# Mutating a minibinder against a DUF6884 protein

The target is a DUF6884 domain-containing protein from Sporichthya.

Target sequence: MQDASVSGRGRRVVLVGCVKTKLDHAAPAEDLYVSPLFRRRREFAESTGRPWFVLSAKYGLLAPGELVAPYDLAMASQSAGYRSAWAEFVTEQLINALGSIRGVHFEMHAGAAYVGPLEPILRARGATVSAPLRGLTQGQHLAWYAARVPCGQRSGTSRRRRAASSGSSRA

Starting binder: MLDLEAIFSKDPRAFFRELSEEIERMSDEELEELMEEVREKLRELRRRGASRSKIARIRRMISFAILQNRPSGFSWDDLRR

Predicted starting complex, target first:
Amino acid sequence: MQDASVSGRGRRVVLVGCVKTKLDHAAPAEDLYVSPLFRRRREFAESTGRPWFVLSAKYGLLAPGELVAPYDLAMASQSAGYRSAWAEFVTEQLINALGSIRGVHFEMHAGAAYVGPLEPILRARGATVSAPLRGLTQGQHLAWYAARVPCGQRSGTSRRRRAASSGSSRA
Amino acid sequence: MLDLEAIFSKDPRAFFRELSEEIERMSDEELEELMEEVREKLRELRRRGASRSKIARIRRMISFAILQNRPSGFSWDDLRR
């Protein structure tokens, strides 16, 4: 551990992409998006124990607890110019939230419309990036998460059930 | 009237949300007035020695807020003067 550069180095951060379907009222960003895919992304991010953020097509970077109103704006429908501006904005938000992103590893769980514009900008600022689901089909995405965050006891209290039902929950 | 200096003195997420909501409510005439004000403020910042990258970051954030509210009526280059 190095004191002078601790804020940016050795850290791993998960970035979770939003989805179209949302609640009809303001909610914390982690709860606003209501698809099975987003739920699996969130559950994975939480299971890592690492800091994580939501990537919003409209608002850029959202902290999971940040209260946000629903919106109707799809990244895939936007121009390359919009996506580039979005990526620059998200990068500035990340620097503000983290102090520095140099040496940070970002694990992206988001569609190609989010990863493509953001990854090169993050790398240019000295971060590293992985997108473990890149190149996988939609069905492979859900299977990837199911293998890593089993359905039965995935909401936040899995430790409570870990010893008693670990073998039987998998069936 | 927007305070461009506020971008760097408070949470960019909160500032962006407020800006986007204000632009959503603007008439096209009000938006043209905003864009001219932004152009002048960016020129002023540049004259005072602001780096090209700082100017570009501010321009991109404001362009992003405008573009999401006027996708067909706004050119990405409108604030580059």

Every structure and effect described here comes from computation rather than measurement.

## Round 1: P12A, F16R, R60L and F64M

Introduced into the binder, these mutations lower its predicted affinity. In the starting design, which remains the template, F16 rests on target Y59 and F89, R60 forms a salt bridge with target E88, and F64 lies against target Y82, A85, W86 and F89. The variant cannot be placed reliably, perhaps because both aromatic rings are gone.

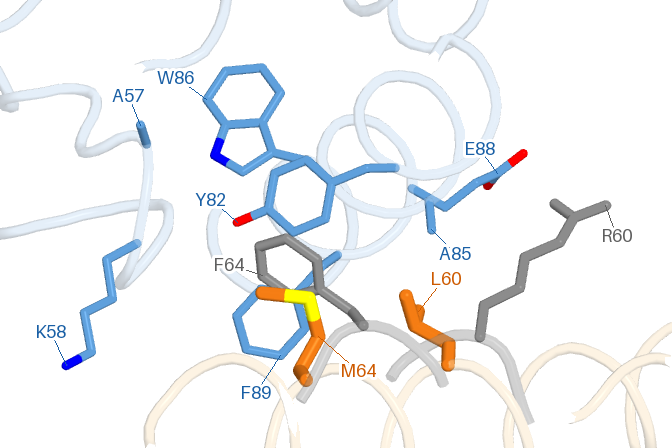
F64M and R60L near target Y82, W86, E88 and F89, with old side chains gray, new ones orange and target residues blue. Each close-up shows one of several predicted models, with close polar atoms joined by dashes; the text counts only contacts that most of the models share.

## Round 2: P12L and R13W

This pair produces essentially unaltered binding in the prediction. Binder position 13 trades a salt bridge with target E66 for packing against target F89 and Q93, changes that may offset each other. Leucine at 12, like proline, only grazes target N96. Neither mutation is kept.

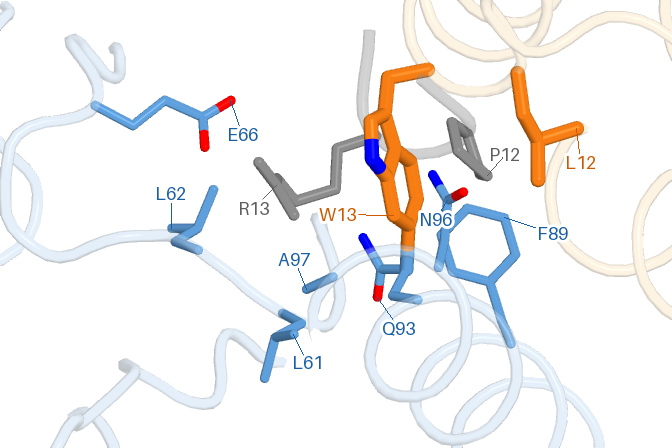
R13W and P12L with target E66, F89, Q93 and N96.

## Round 3: F16A, R17M, E24V and F64P

One would expect this variant to bind more weakly than the template, and it is discarded. It lacks both phenylalanine rings and the charge that paired R17 with target E66, while proline may distort the binder's fourth helix. With no dependable bound structure, these explanations remain conjecture.

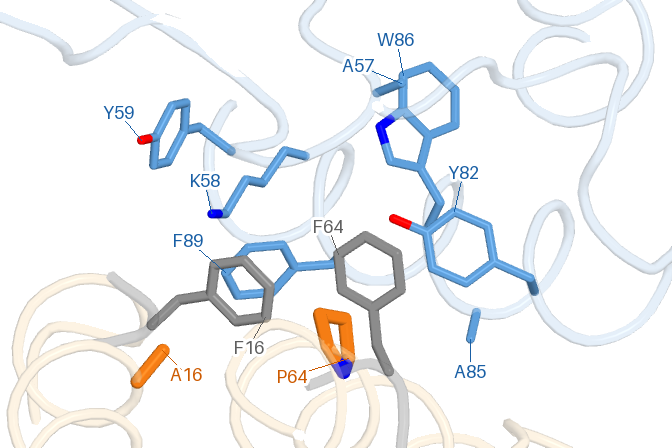
F64P and F16A with target Y59, Y82, W86 and F89.

## Round 4: P12T, R13H, S20D and F64G

The modelled interface after these mutations is plausibly less stable, so the template stands. Binder P12 and S20 made only glancing contacts, whereas R13 supplied a salt bridge and F64 broad packing. The new arrangement is uncertain, but glycine, which offers no side chain and favors helices poorly, is a reasonable suspect.

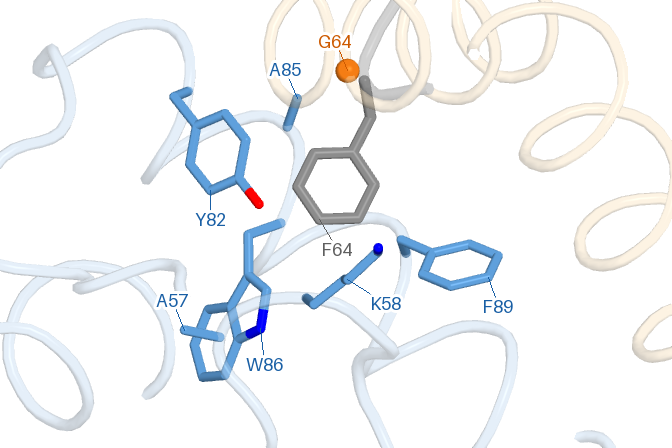
F64G, laid onto the template's pose, with target Y82, A85, W86 and F89.

## Round 5: F16W and F64V

Together these mutations compromise the predicted affinity and are rejected. Both preserve hydrophobicity, yet no convincing complex forms. Shape may therefore matter: tryptophan could crowd target Y59 and F89, while the short, branched valine may fail to span the surface from target Y82 to F89.

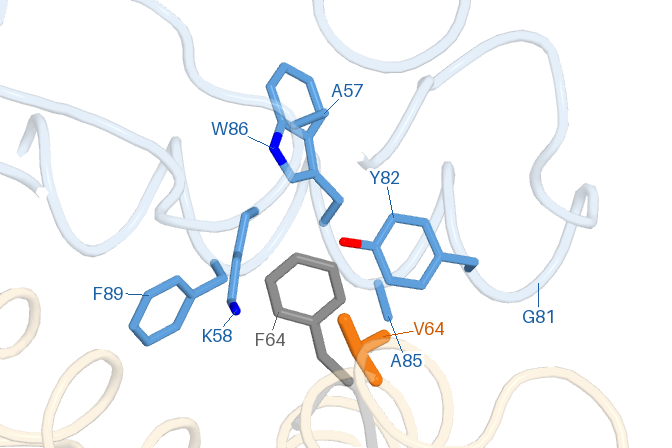
F64V with target Y82, A85, W86 and F89.

## Round 6: D11L, P12M, F64A and Q68F

What this set produces is weaker predicted binding, and it too is dropped. In the template, Q68 hydrogen-bonds to target Y82 and the backbone of target K58. A phenylalanine side chain can make neither bond, and alanine replaces little of binder F64. Either loss could explain why the variant finds no clear position.

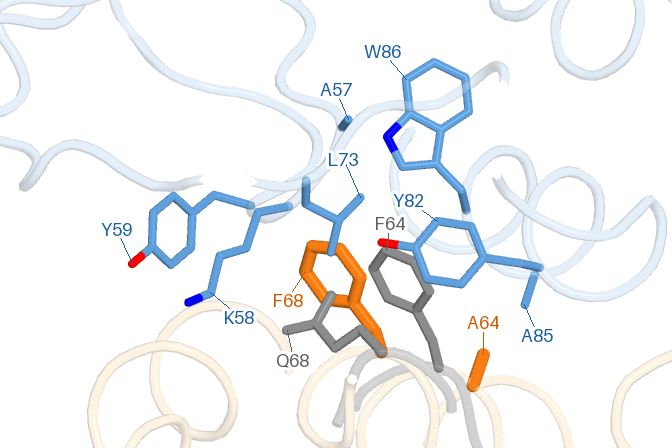
Q68F and F64A, superimposed on the template's pose, with target K58, Y82 and W86.

## Round 7: F16I, R57L, F64W and Q68M

This variant is expected to hold the target less tightly than the template, which is retained. The mutations reshape both aromatic contacts, remove the amide of binder Q68 and take away the salt bridge from R57 to target E92. The resulting placement is too doubtful to show what each contributes.

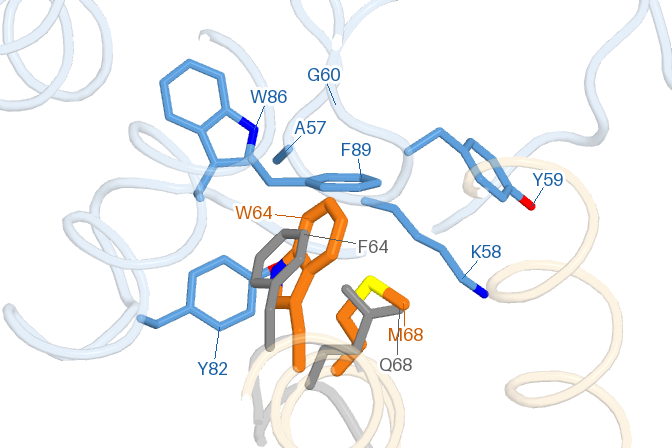
F64W and Q68M with target K58, Y82, W86 and F89.

## Round 8: R13F and R57L

After these mutations, the computed interface is plausibly far more stable, and the variant becomes the template. Two salt bridges give way to packing: F13 meets target L61, L62 and E66, and L57 settles among target F89, E92, Q93 and N96. Binder A56 and R60 gain contacts nearby.

Exposed salt bridges often contribute little because water competes for the charges, so burying nonpolar surface may be the better bargain. R57L also appeared in round 7, a reminder that a losing combination does not condemn each member.

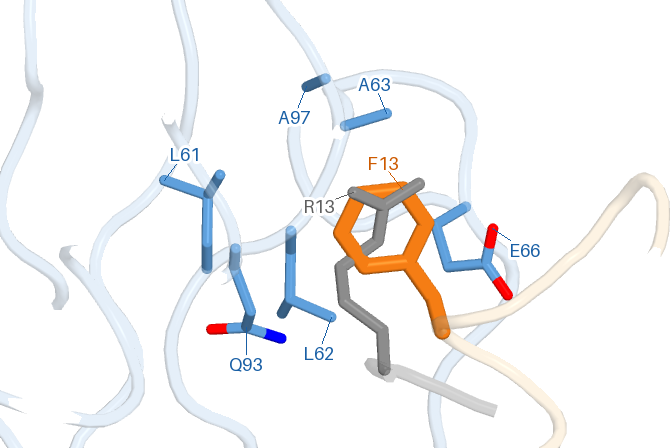
R13F with target L61, L62 and E66.

## Round 9: F13D and L57E

Placed in the new template, these mutations sharply reduce the predicted affinity and are not kept. Carboxylates replace side chains that lay against target E66 and E92. Repulsion and lost hydrophobic packing are likely causes, although there is no trustworthy complex to inspect.

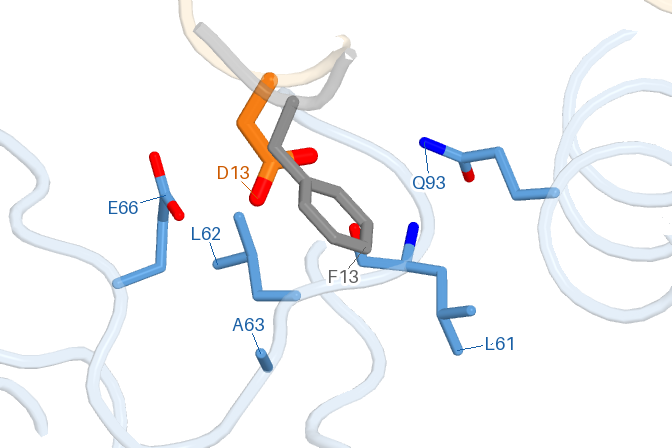
F13D, laid onto the template's pose, with target L61, L62 and E66.

## Round 10: F13S and I23V

This pair yields tighter predicted binding and is carried forward. S13 gives up the ring's packing for a hydrogen bond to target E66, while binder position 23 makes no lasting contact before or after. The gain could reflect that bond or an indirect effect of valine. Either way, the ring is dispensable, suggesting that L57 mattered in round 8.

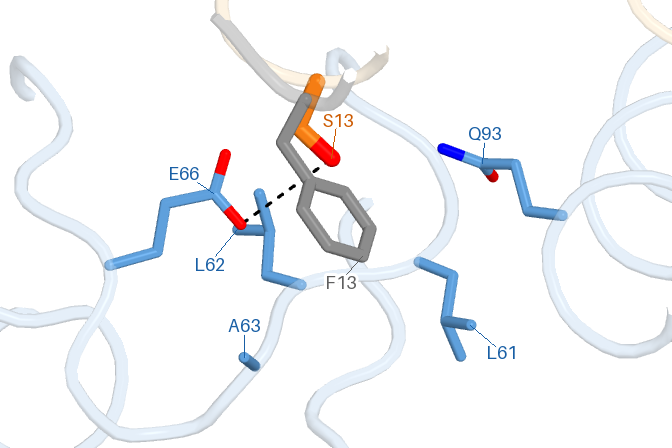
F13S with target L61, L62 and E66.

## Round 11: P12H and S13Y

One would expect this variant to bind about as tightly as the template, which stays. H12 hydrogen-bonds to target N96, and Y13 lies along target Y59, L62, E66 and V68 while bonding to the backbone of target A69. However, binder R17 loses its contacts with target Y59 and E66, possibly cancelling the gains.

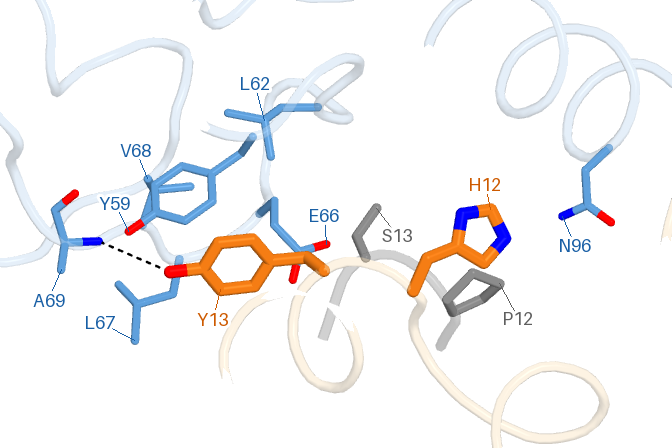
S13Y and P12H with target Y59, E66, A69 and N96.

## Round 12: R17W and F64Y

The interface after these mutations is predicted to be much less stable, and both are rejected. Tryptophan cannot reproduce the salt bridge from R17 to target E66, and tyrosine brings a hydroxyl to a largely nonpolar patch. No credible binding arrangement emerges to distinguish these possible costs.

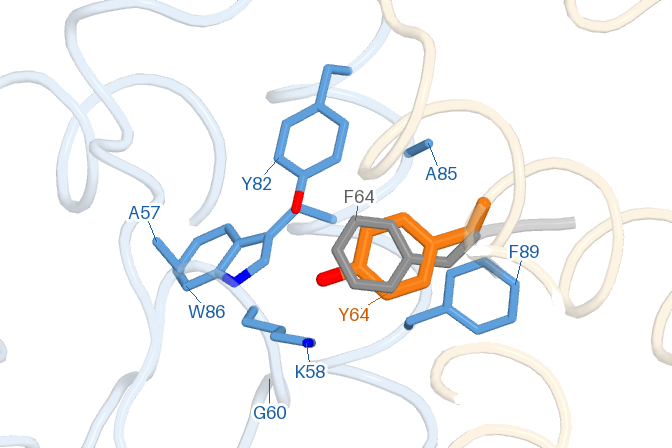
F64Y with target Y82, A85, W86 and F89.

## Round 13: F64M and R80M

Introduced together, these mutations roughly conserve the predicted affinity, leaving the template unchanged. M64 still meets target Y82, A85 and W86, though no longer F89, and binder position 80 remains without a steady partner. The binder shifts, bringing P12 and S13 against target Q93. Flexible methionine apparently can substitute for the ring here, so it need not have caused the loss in round 1.

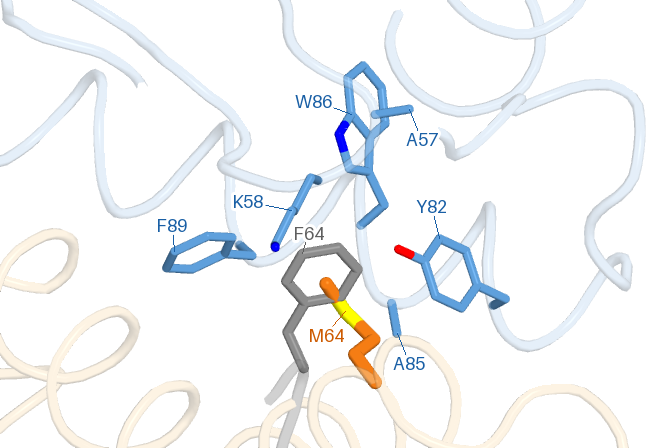
F64M with target Y82, A85, W86 and F89.

## Round 14: D11N and R60H

What these mutations produce is little change in computed binding, and neither is adopted. N11 replaces a like-charge approach to target E66 with a hydrogen bond. H60 keeps the packing against target E88, F89 and E92 but loses the salt bridge to E88. The effects may balance, or both may be small.

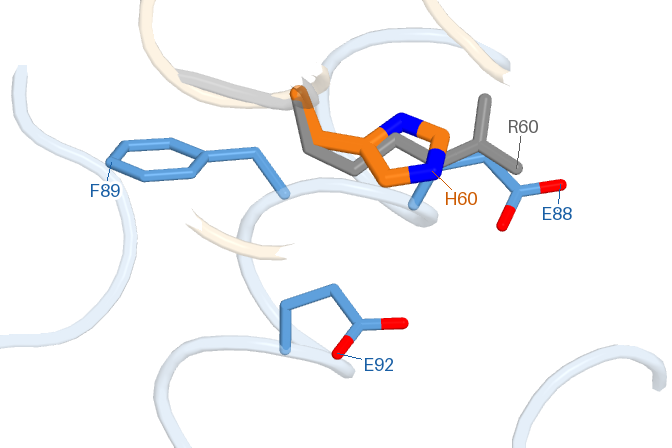
R60H with target E88, F89 and E92.

## Round 15: L57R and L67E

This variant is expected to bind far more weakly than the template and is set aside. R57 regains its salt bridge with target E92, but forfeits leucine's packing and approaches the positive charge of target R125. E67 still touches target Y82, although a charge against that ring may carry its own cost.

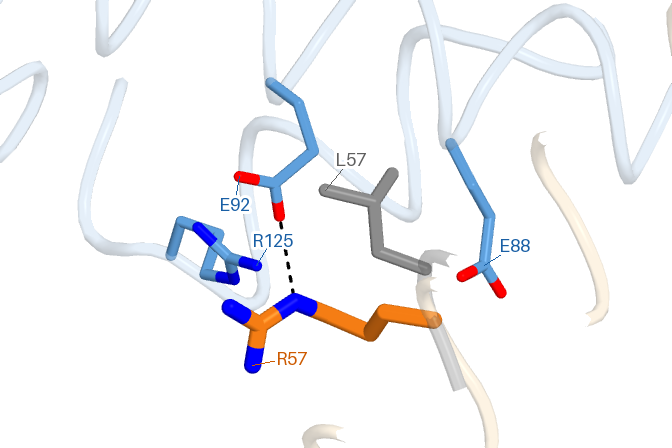
L57R, with the old binder laid onto the new pose, near target E88, E92 and R125.

## Round 16: A56G and L57R

The modelled interface is plausibly far less stable with this pair, so the template holds. R57 again pairs with target E92 close to target R125, and G56 loses alanine's contact with E92. Two large losses sharing L57R point toward a preference for leucine, though neither tests it alone.

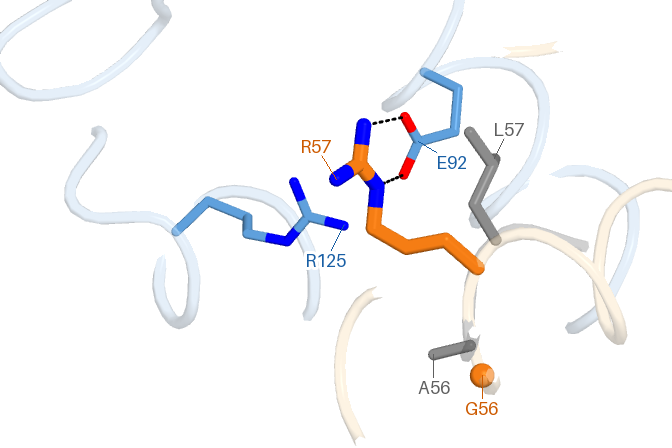
L57R and A56G, with the old binder overlaid on the new pose, near target E92 and R125.

## Round 17: A14N, R60D, M61K and F64V

In combination, these mutations severely compromise the predicted affinity and are discarded. The variant has no well-defined placement, but the old contacts suggest reasons. D60 puts an acid beside target E88 and E92, K61 brings a charge where methionine met target F89, and V64 shrinks a broad hydrophobic contact.

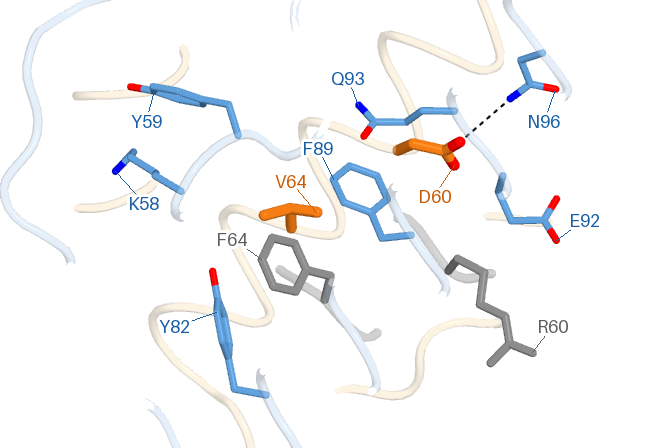
F64V and R60D with target Y82, F89 and E92.

## Round 18: P12V, S53D, R60A and L67I

This set produces tighter predicted binding and becomes the template. V12 reaches target F89, and I67 touches target G81 as well as Y82. A60 stays against target F89 and E92 without the salt bridge to E88. Added nonpolar packing may be responsible, but no mutation can be credited alone. The contacts suggest no benefit from D53, which sits near the like charge of target E92.

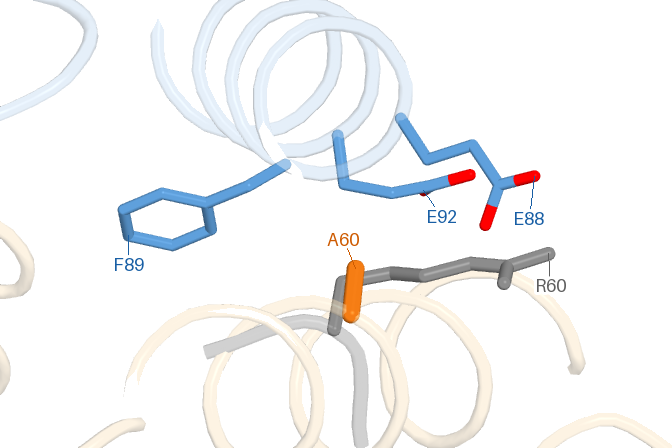
R60A with target E88, F89 and E92.

## What the target asks of a binder

The round 18 variant is the best design overall, predicted to bind far better than the start. It carries P12V, R13S, I23V, S53D, R57L, R60A and L67I.

Final sequence: MLDLEAIFSKDVSAFFRELSEEVERMSDEELEELMEEVREKLRELRRRGASRDKIALIRAMISFAIIQNRPSGFSWDDLRR

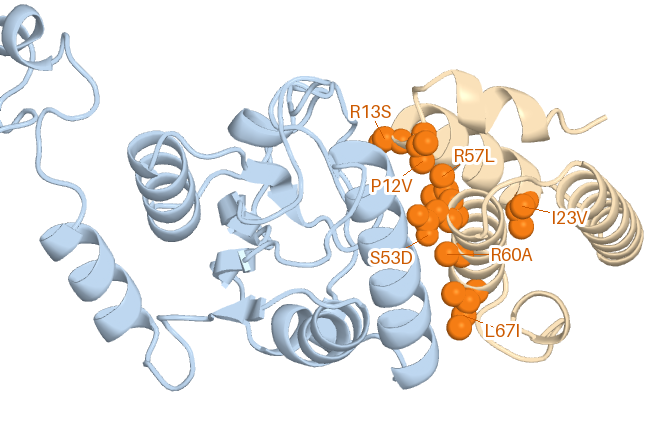
The final complex, with the target pale blue, the binder pale orange and side chains that differ from the start as orange spheres.

The predictions favor nonpolar coverage of the target's helical surface from G81 to N96, centered on F89. The binder's fourth helix supplies alanines at 56 and 60 and the larger hydrophobic residues L57, M61, F64 and I67, while its second helix adds V12 and F16. Leucine at 57 and phenylalanine at 64 have the most consistent support. Methionine is the only replacement at 64 found in a variant that holds its ground.

Around this core, the favored design keeps polar partners: S13 and R17 for target E66, and Q68 for target Y82 and the K58 backbone. Binder position 13 also accepts aromatic rings, and position 60 does not need its salt bridge.

The predictions disfavor combinations that put either charge at binder position 57, acids at 13 or 60, or charges at 61 or 67, as well as those that replace F16, R17 or Q68 or greatly shrink F64. Because every round changes several residues, these preferences are inferences, firmest where different variants agree.